# Reviewing a minibinder against the ribonuclease P protein component

This site on the ribonuclease P protein component from Eubacteriales posed a mixed chemical problem. Aromatic and small aliphatic side chains lay among arginines and lysines, so a binder had to cover nonpolar surface while accommodating positive charge.

Target sequence: MRFTKSLNQNADFHRLYRRGKKDFSKTIAVYFRRNGGRGQRLGITVSAKLGGAVVRNRLKRRIREMYRIREERMVPGYDIVIVARAALIGAPFSRLERDFDRIFIKNGLMTVEKP

Starting 70-residue binder: MTFKEFFRSMGFSESVLDAFSEEELQFFFDDLGFSPETFAEFMLAEARERGDPAAGLSKEELARRLREFL

Predicted starting complex, target first:
């Protein structure tokens, strides 16, 4: 079931940049903060410096798809912003997957799923 | 000149500057893609929240000086 809402206001993104916890990898950076609720909110930042609309939309889709596949493992009650970094351009899905899983599991944002 | 040295020269106190590492300030410009105007607004908002006298700086002047620094 999909229940994650979008962060869509600049003020919410900036609050995370100023007050959130953060972790970095070569392909993405993640800002996160407890939101006091039971739900999840996700924002995705892709700077215009990374390329034109086609490039930026592809990066957003790749990050959104990575999250969607893992949504049921997410620990509820977080606001999250995922920032695309330049190394994500052209990176294989497996590299994004590795970086994503490491950050999310390490920081308690996602559970380790066992068969 | 570092980002922290720049903002310090504009009157930001250590309480505001300690909120961010130099690496993170660079990240705001490089990865988040902050324009000089957005960067100025962002730092003034932090100064405001902390009660720093730098909160009284002109956004326009700070952005202009950032543009020169960058």
């Amino acid at each position: 079931m999909r229940f994650t809402k979008s962060l869509n206001q600049n003020a919410d993104f900036h609050r995370l940049y100023r007050r959130g916890k953060k972790d970095f990898s070569k392909t993405i950076a993640v800002y996160f903060r407890r939101n006091g609720g039971r739900g999840q909110r996700l924002g995705i930042t892709v700077s215009a410096k990374l390329g034109g609309a086609v490039v930026r939309n592809r990066l957003k889709r790749r990050i959104r798809e990575m999250y969607r596949i893992r949504e049921e493992r997410m620990v509820p009650g977080y606001d999250i912003v995922i920032v695309a970094r330049a190394a994500l351009i052209g990176a294989p899905f497996s590299r994004l997957e590795r970086d994503f899983d490491r950050i999310f599991i390490k920081n308690g944002l996602m559970t380790v799923e066992k068969p | 000149m570092t980002f922290k040295e720049f903002f310090r020269s504009m009157g930001f106190s250590e309480s505001v500057l300690d909120a961010f590492s130099e690496e993170e300030l660079q990240f705001f410009f490089d990865d988040l893609g902050f324009s000089p105007e957005t960067f100025a607004e962002f730092m003034l908002a932090e100064a405001r929240e902390r009660g720093d006298p730098a909160a009284g700086l002109s956004k326009e002047e700070l952005a202009r000086r950032l543009r020169e620094f960058l």

Nothing was measured in a laboratory; every structure and outcome was a computed prediction.

Initially, the binder's third helix laid Phe27 against the target's strand residues Phe24, Ala29, Tyr31 and Val83, and Leu32 against target Tyr17 and Val83. Its fourth helix set Phe42 against the target's helical His14, Tyr17 and Arg18.

## Phenylalanine 27 to tyrosine, phenylalanine 29 to tryptophan, alanine 45 to glutamate

The verdict on this candidate was greatly reduced predicted binding. Binder Tyr27 kept target Phe24 and Tyr31 but lost Ala29 and Val83, perhaps because its hydroxyl suited that nonpolar patch poorly. Binder Trp29 added packing on target Lys49, and Glu45 bonded to target His14 and Arg18, but the starting design remained the incumbent, or best so far.

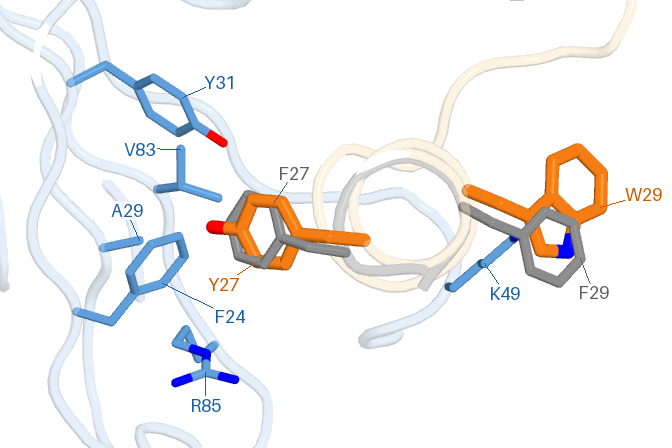
Phenylalanine 27 to tyrosine and phenylalanine 29 to tryptophan (old gray, new orange), near target Phe24, Tyr31 and Lys49 (blue). Dashes in these pictures mark polar contacts in a single prediction; some don't hold up in repeat predictions, and the text doesn't count them.

## Alanine 45 to glutamate, glutamate 49 to glutamine

Once these mutations were made, the binder was predicted to grip more tightly than the incumbent. In its fourth helix, Glu45 lay against target Arg18, which alanine had only grazed. Binder Gln49 exchanged salt bridges to target Arg18 and Arg19 for a hydrogen bond to Arg19. Better coverage of Arg18 may have helped, though neither mutation was isolated. Both were carried forward.

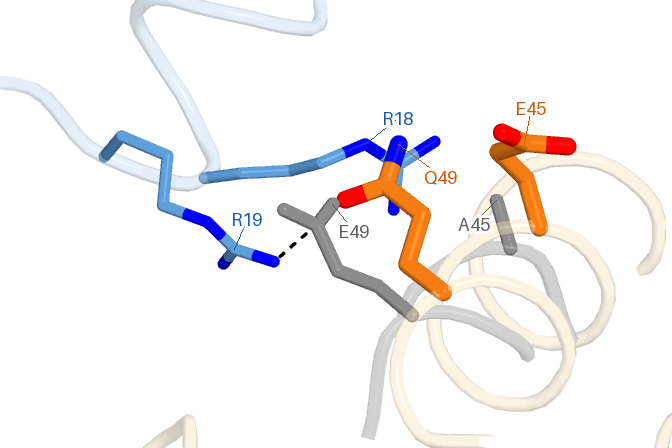
Alanine 45 to glutamate and glutamate 49 to glutamine, beside target Arg18 and Arg19.

## Phenylalanine 27 to valine, glycine 33 to glutamine, phenylalanine 42 to arginine

This trio was judged a large predicted loss. No reliable pose emerged. Two of the binder's packing rings were gone, and arginine would have brought positive charge toward target Arg18; either change could have contributed.

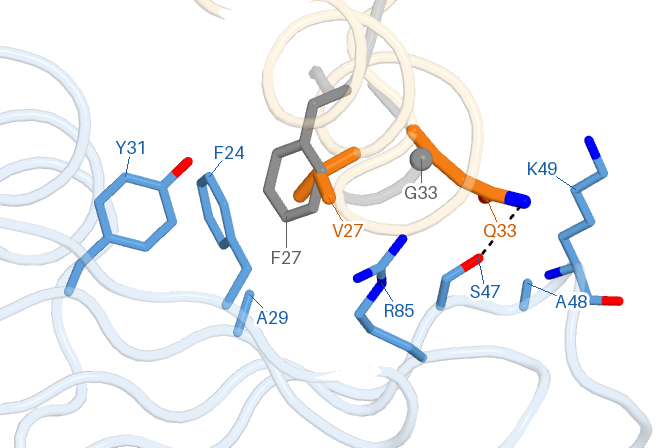
Phenylalanine 27 to valine and glycine 33 to glutamine, with target Phe24, Tyr31 and Ser47.

## Phenylalanine 20 to tyrosine

Incorporating tyrosine at position 20 boosted predicted affinity. Both rings rested on target Arg18 from a binder loop, so the contacts did not explain the gain. The tyrosine was kept.

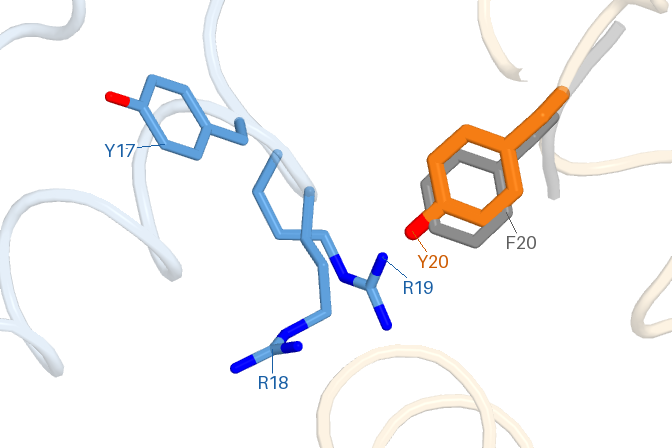
Phenylalanine 20 to tyrosine, near target Tyr17, Arg18 and Arg19.

## Aspartate 30 to phenylalanine, phenylalanine 42 to methionine

The computed verdict on this pair was much weaker binding. The binder could not be placed confidently. Its Asp30 had only brushed target Ser47 and Lys49, making the well-packed Phe42 ring the likelier loss.

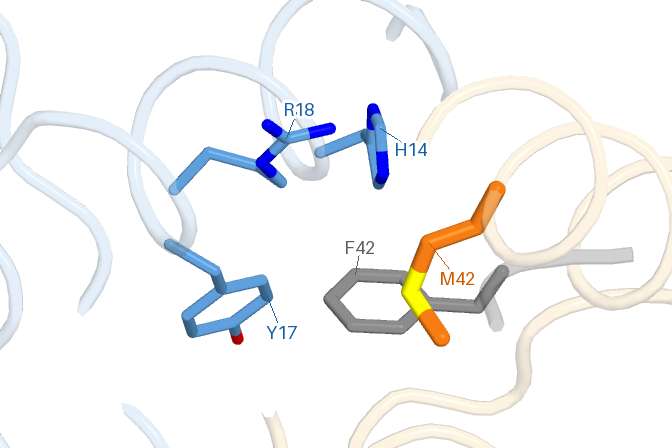
Phenylalanine 42 to methionine, with target His14, Tyr17 and Arg18.

## Phenylalanine 29 to glutamate, glycine 33 to glutamine, phenylalanine 42 to tryptophan

With these mutations, the expected grip was far looser than the incumbent's. Binder Phe29 had leaned on target Lys49, and Gly33 had skimmed target Ser47. Tryptophan may have been too bulky for the space Phe42 filled, but without a dependable pose the cause stayed open.

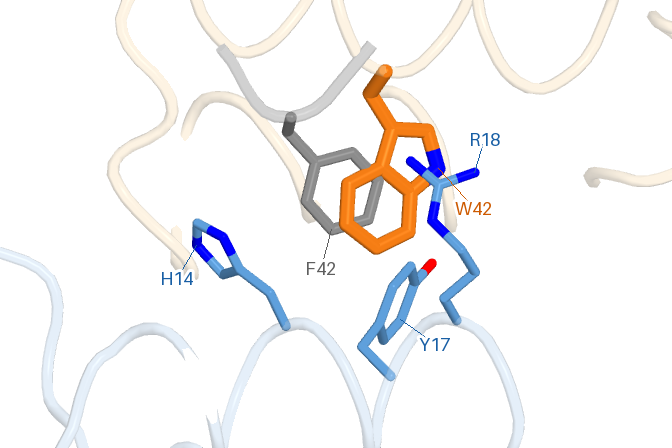
Phenylalanine 42 to tryptophan, beside target His14, Tyr17 and Arg18.

## Methionine 10 to glutamine, glutamate 24 to isoleucine, phenylalanine 29 to alanine

This combination registered a predicted gain. Binder Ile24 replaced a salt bridge to target Lys22 with packing on target Lys22 and Phe24, plausibly suiting the lysine's hydrocarbon stem and the neighbouring ring. Binder Ala29 gave up packing on target Lys49 but kept the backbone hydrogen bond, which needs no large side chain, and binder Asp30 gained a salt bridge to that lysine. Binder position 10 made no steady contact before or after. All three mutations were carried forward, their separate contributions unknown.

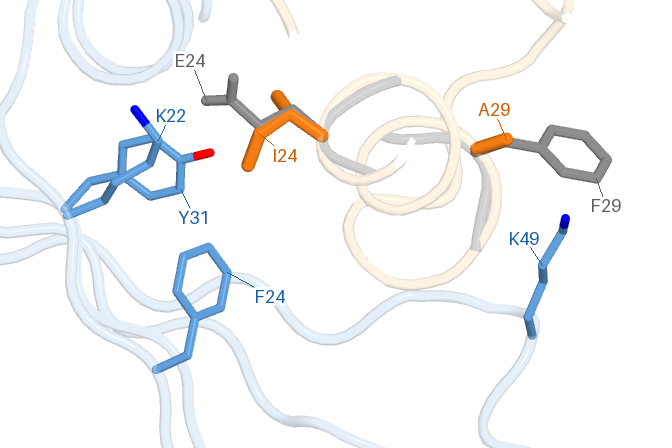
Glutamate 24 to isoleucine and phenylalanine 29 to alanine, with target Lys22, Phe24 and Lys49.

## Phenylalanine 42 to methionine

Introducing this methionine alone sharply reduced predicted affinity. No trustworthy pose remained. A flexible chain, although hydrophobic, apparently could not replace a flat ring against target His14, Tyr17 and Arg18, all of which carry planar groups.

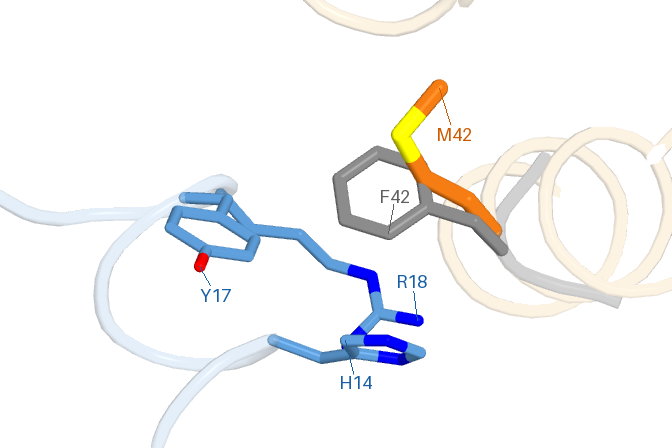
Phenylalanine 42 to methionine, overlaid on the earlier pose with target His14, Tyr17 and Arg18.

## Tyrosine 20 to glutamate, phenylalanine 42 to tyrosine

The verdict here was much poorer predicted binding. The pose shifted, with binder Glu20 and Tyr42 both bonding to target Lys22. Tyr42 kept target Tyr17 but left His14 and Arg18, while binder Phe27 lost target Phe24 and Ala29. The new polar contacts seemingly did not repay the lost packing.

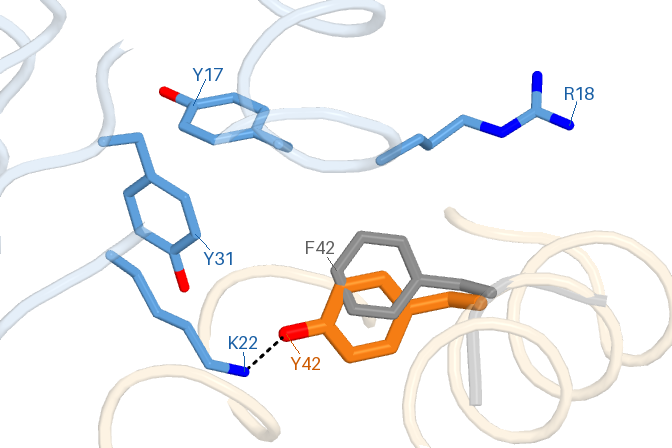
Phenylalanine 42 to tyrosine, with the old binder laid onto the new pose near target Tyr17, Arg18 and Lys22.

## Phenylalanine 27 to serine, phenylalanine 34 to tryptophan

After these mutations, the binder was modelled as holding more loosely than the incumbent. Of the ring's four strand partners, little Ser27 retained only target Phe24. In the binder's loop, Trp34 reached target His14 as well as Tyr17, apparently too little compensation. Binder Asp30 also lost its salt bridge.

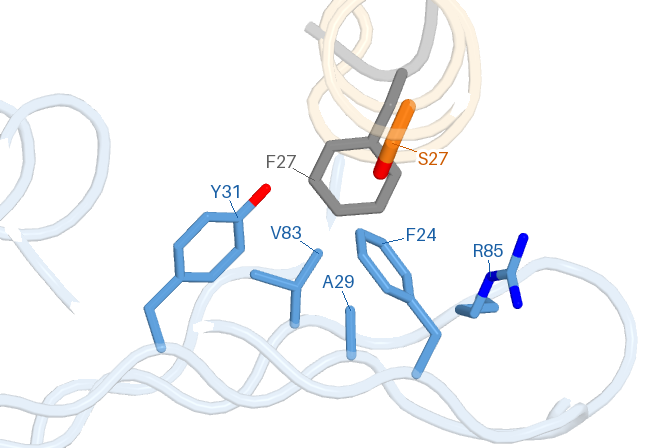
Phenylalanine 27 to serine, with target Phe24, Ala29, Tyr31 and Val83.

## Glutamine 49 to methionine

Methionine at position 49 was assessed as a predicted loss. It traded the hydrogen bond to target Arg19 for packing on target Arg18, which also gained a salt bridge from binder Glu46. This suggested that a polar partner for Arg19 was worth more than either addition.

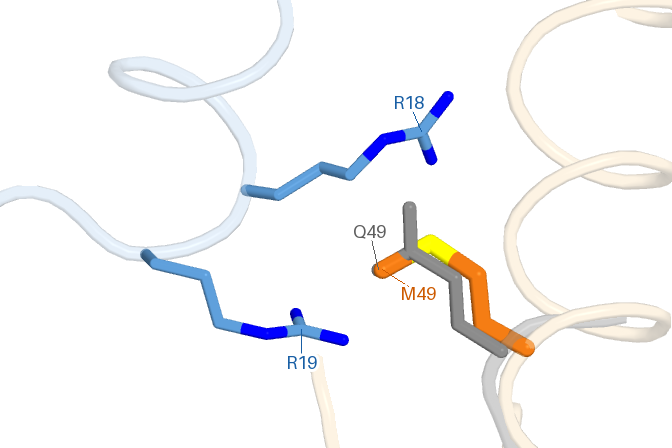
Glutamine 49 to methionine, beside target Arg18 and Arg19.

## Glutamate 45 to asparagine

Incorporating asparagine at position 45 cut predicted affinity severely. Glutamate had rested on target Arg18; now the binder's placement was uncertain. Lost charge alone seemed an insufficient reason, since the starting design had docked with alanine here. Asparagine's poor fit in helices may have contributed.

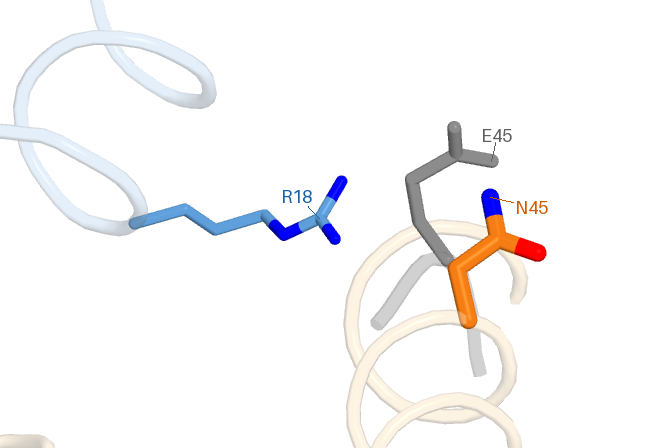
Glutamate 45 to asparagine, next to target Arg18.

## Leucine 32 to asparagine, glutamine 49 to glutamate

The prediction for this pair was greatly weakened binding. No convincing pose was found. The starting binder had accommodated Glu49, so suspicion fell on Asn32, a polar replacement for the leucine that had spanned target Tyr17 and Val83.

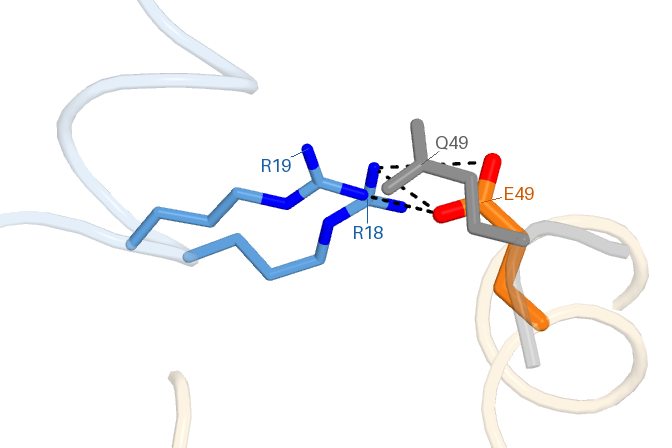
Glutamine 49 to glutamate, with target Arg18 and Arg19.

## Phenylalanine 42 to valine

Once valine occupied position 42, the predicted hold was far weaker than the incumbent's. The binder had no dependable placement. Valine, short and branched, probably could not span target His14, Tyr17 and Arg18.

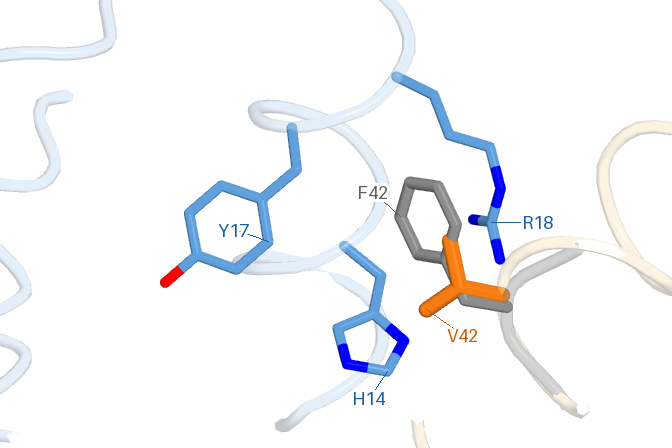
Phenylalanine 42 to valine, superimposed on the earlier pose with target His14, Tyr17 and Arg18.

## Phenylalanine 27 to tyrosine, aspartate 30 to phenylalanine, glutamine 49 to glutamate

This candidate came out as a heavy computed loss. It added a hydroxyl to the ring covering the target's strands and removed the acid paired with target Lys49. Both were plausible costs, but the pose was too uncertain to apportion blame.

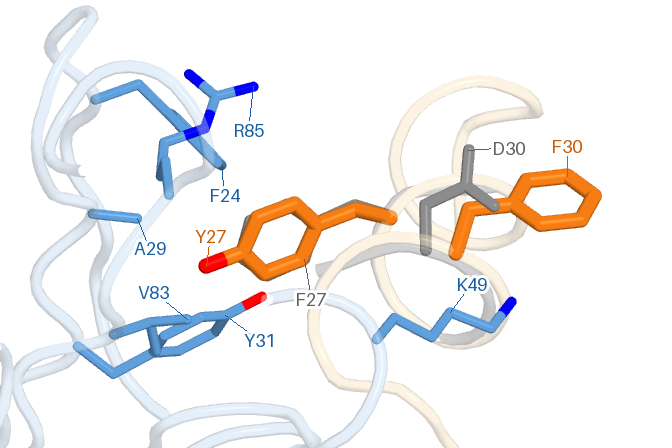
Phenylalanine 27 to tyrosine and aspartate 30 to phenylalanine, laid onto the earlier pose near target Phe24, Tyr31 and Lys49.

## Leucine 32 to phenylalanine, phenylalanine 42 to histidine

Making these mutations lowered expected affinity steeply. The new contacts could not be established. Binder Phe32 may have crowded target Tyr17 and Val83, while histidine offered the target's helix a smaller, more polar ring.

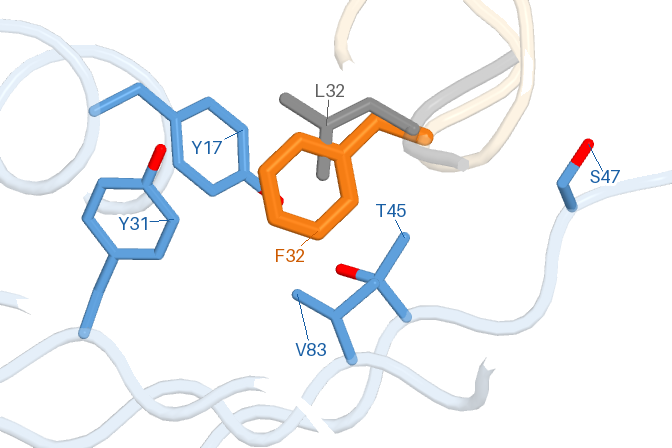
Leucine 32 to phenylalanine, overlaid on the earlier pose with target Tyr17 and Val83.

## Phenylalanine 27 to aspartate, aspartate 30 to serine

The verdict on these mutations was far weaker modelled binding. No credible pose resulted. Aspartate would have put charge on the nonpolar patch that binder Phe27 had covered, and serine could not preserve the salt bridge to target Lys49.

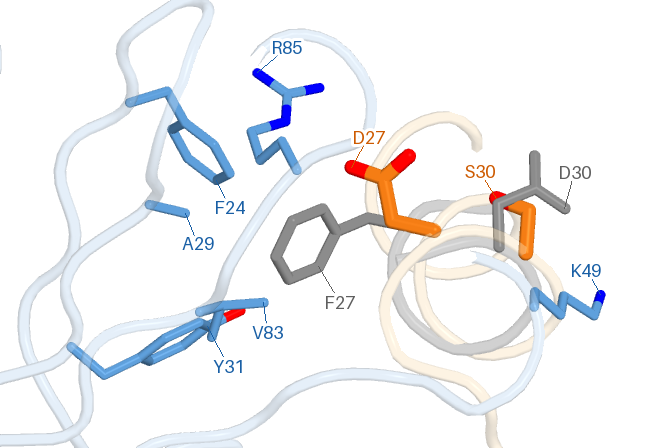
Phenylalanine 27 to aspartate and aspartate 30 to serine, laid onto the earlier pose near target Phe24, Val83 and Lys49.

## The resulting design and what the target favored

The best design combined methionine 10 to glutamine, phenylalanine 20 to tyrosine, glutamate 24 to isoleucine, phenylalanine 29 to alanine, alanine 45 to glutamate and glutamate 49 to glutamine. It was predicted to bind far better than the start, through a confidently modelled interface.

Final sequence: MTFKEFFRSQGFSESVLDAYSEEILQFFADDLGFSPETFAEFMLEEARQRGDPAAGLSKEELARRLREFL

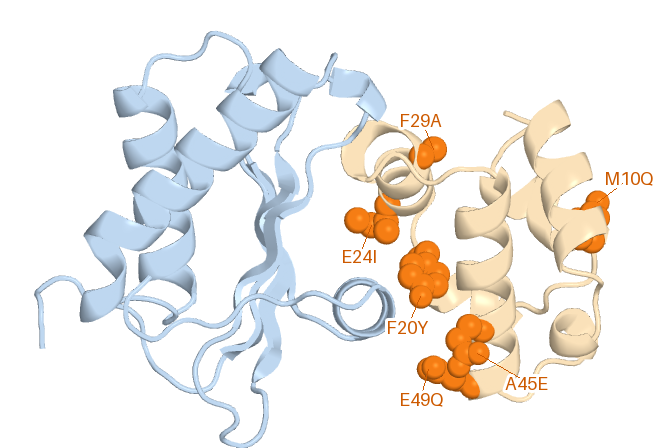
The final complex, with the target pale blue, the binder pale orange and mutated side chains as orange spheres.

The predictions favored a nonpolar centre on the binder: Phe42 against the target's helix, Phe27 across its strands, and Leu32 between them, with Phe28 and Phe34 also meeting target Tyr17. Evidence was firmest for Phe42, where single mutations failed; positions 27 and 32 changed only alongside others.

Around that centre, the favored binder had Tyr20, a hydrophobic residue at 24, glutamate at 45 against target Arg18, and glutamine at 49 bonding to target Arg19. Alanine sufficed at 29, while acids at 30, 31 and 46 paired with target Lys49, Arg85 and Arg19, respectively. The predictions disfavored asparagine at 45, methionine at 49, and every candidate that replaced binder Phe27, Leu32 or Phe42, even with an aromatic ring.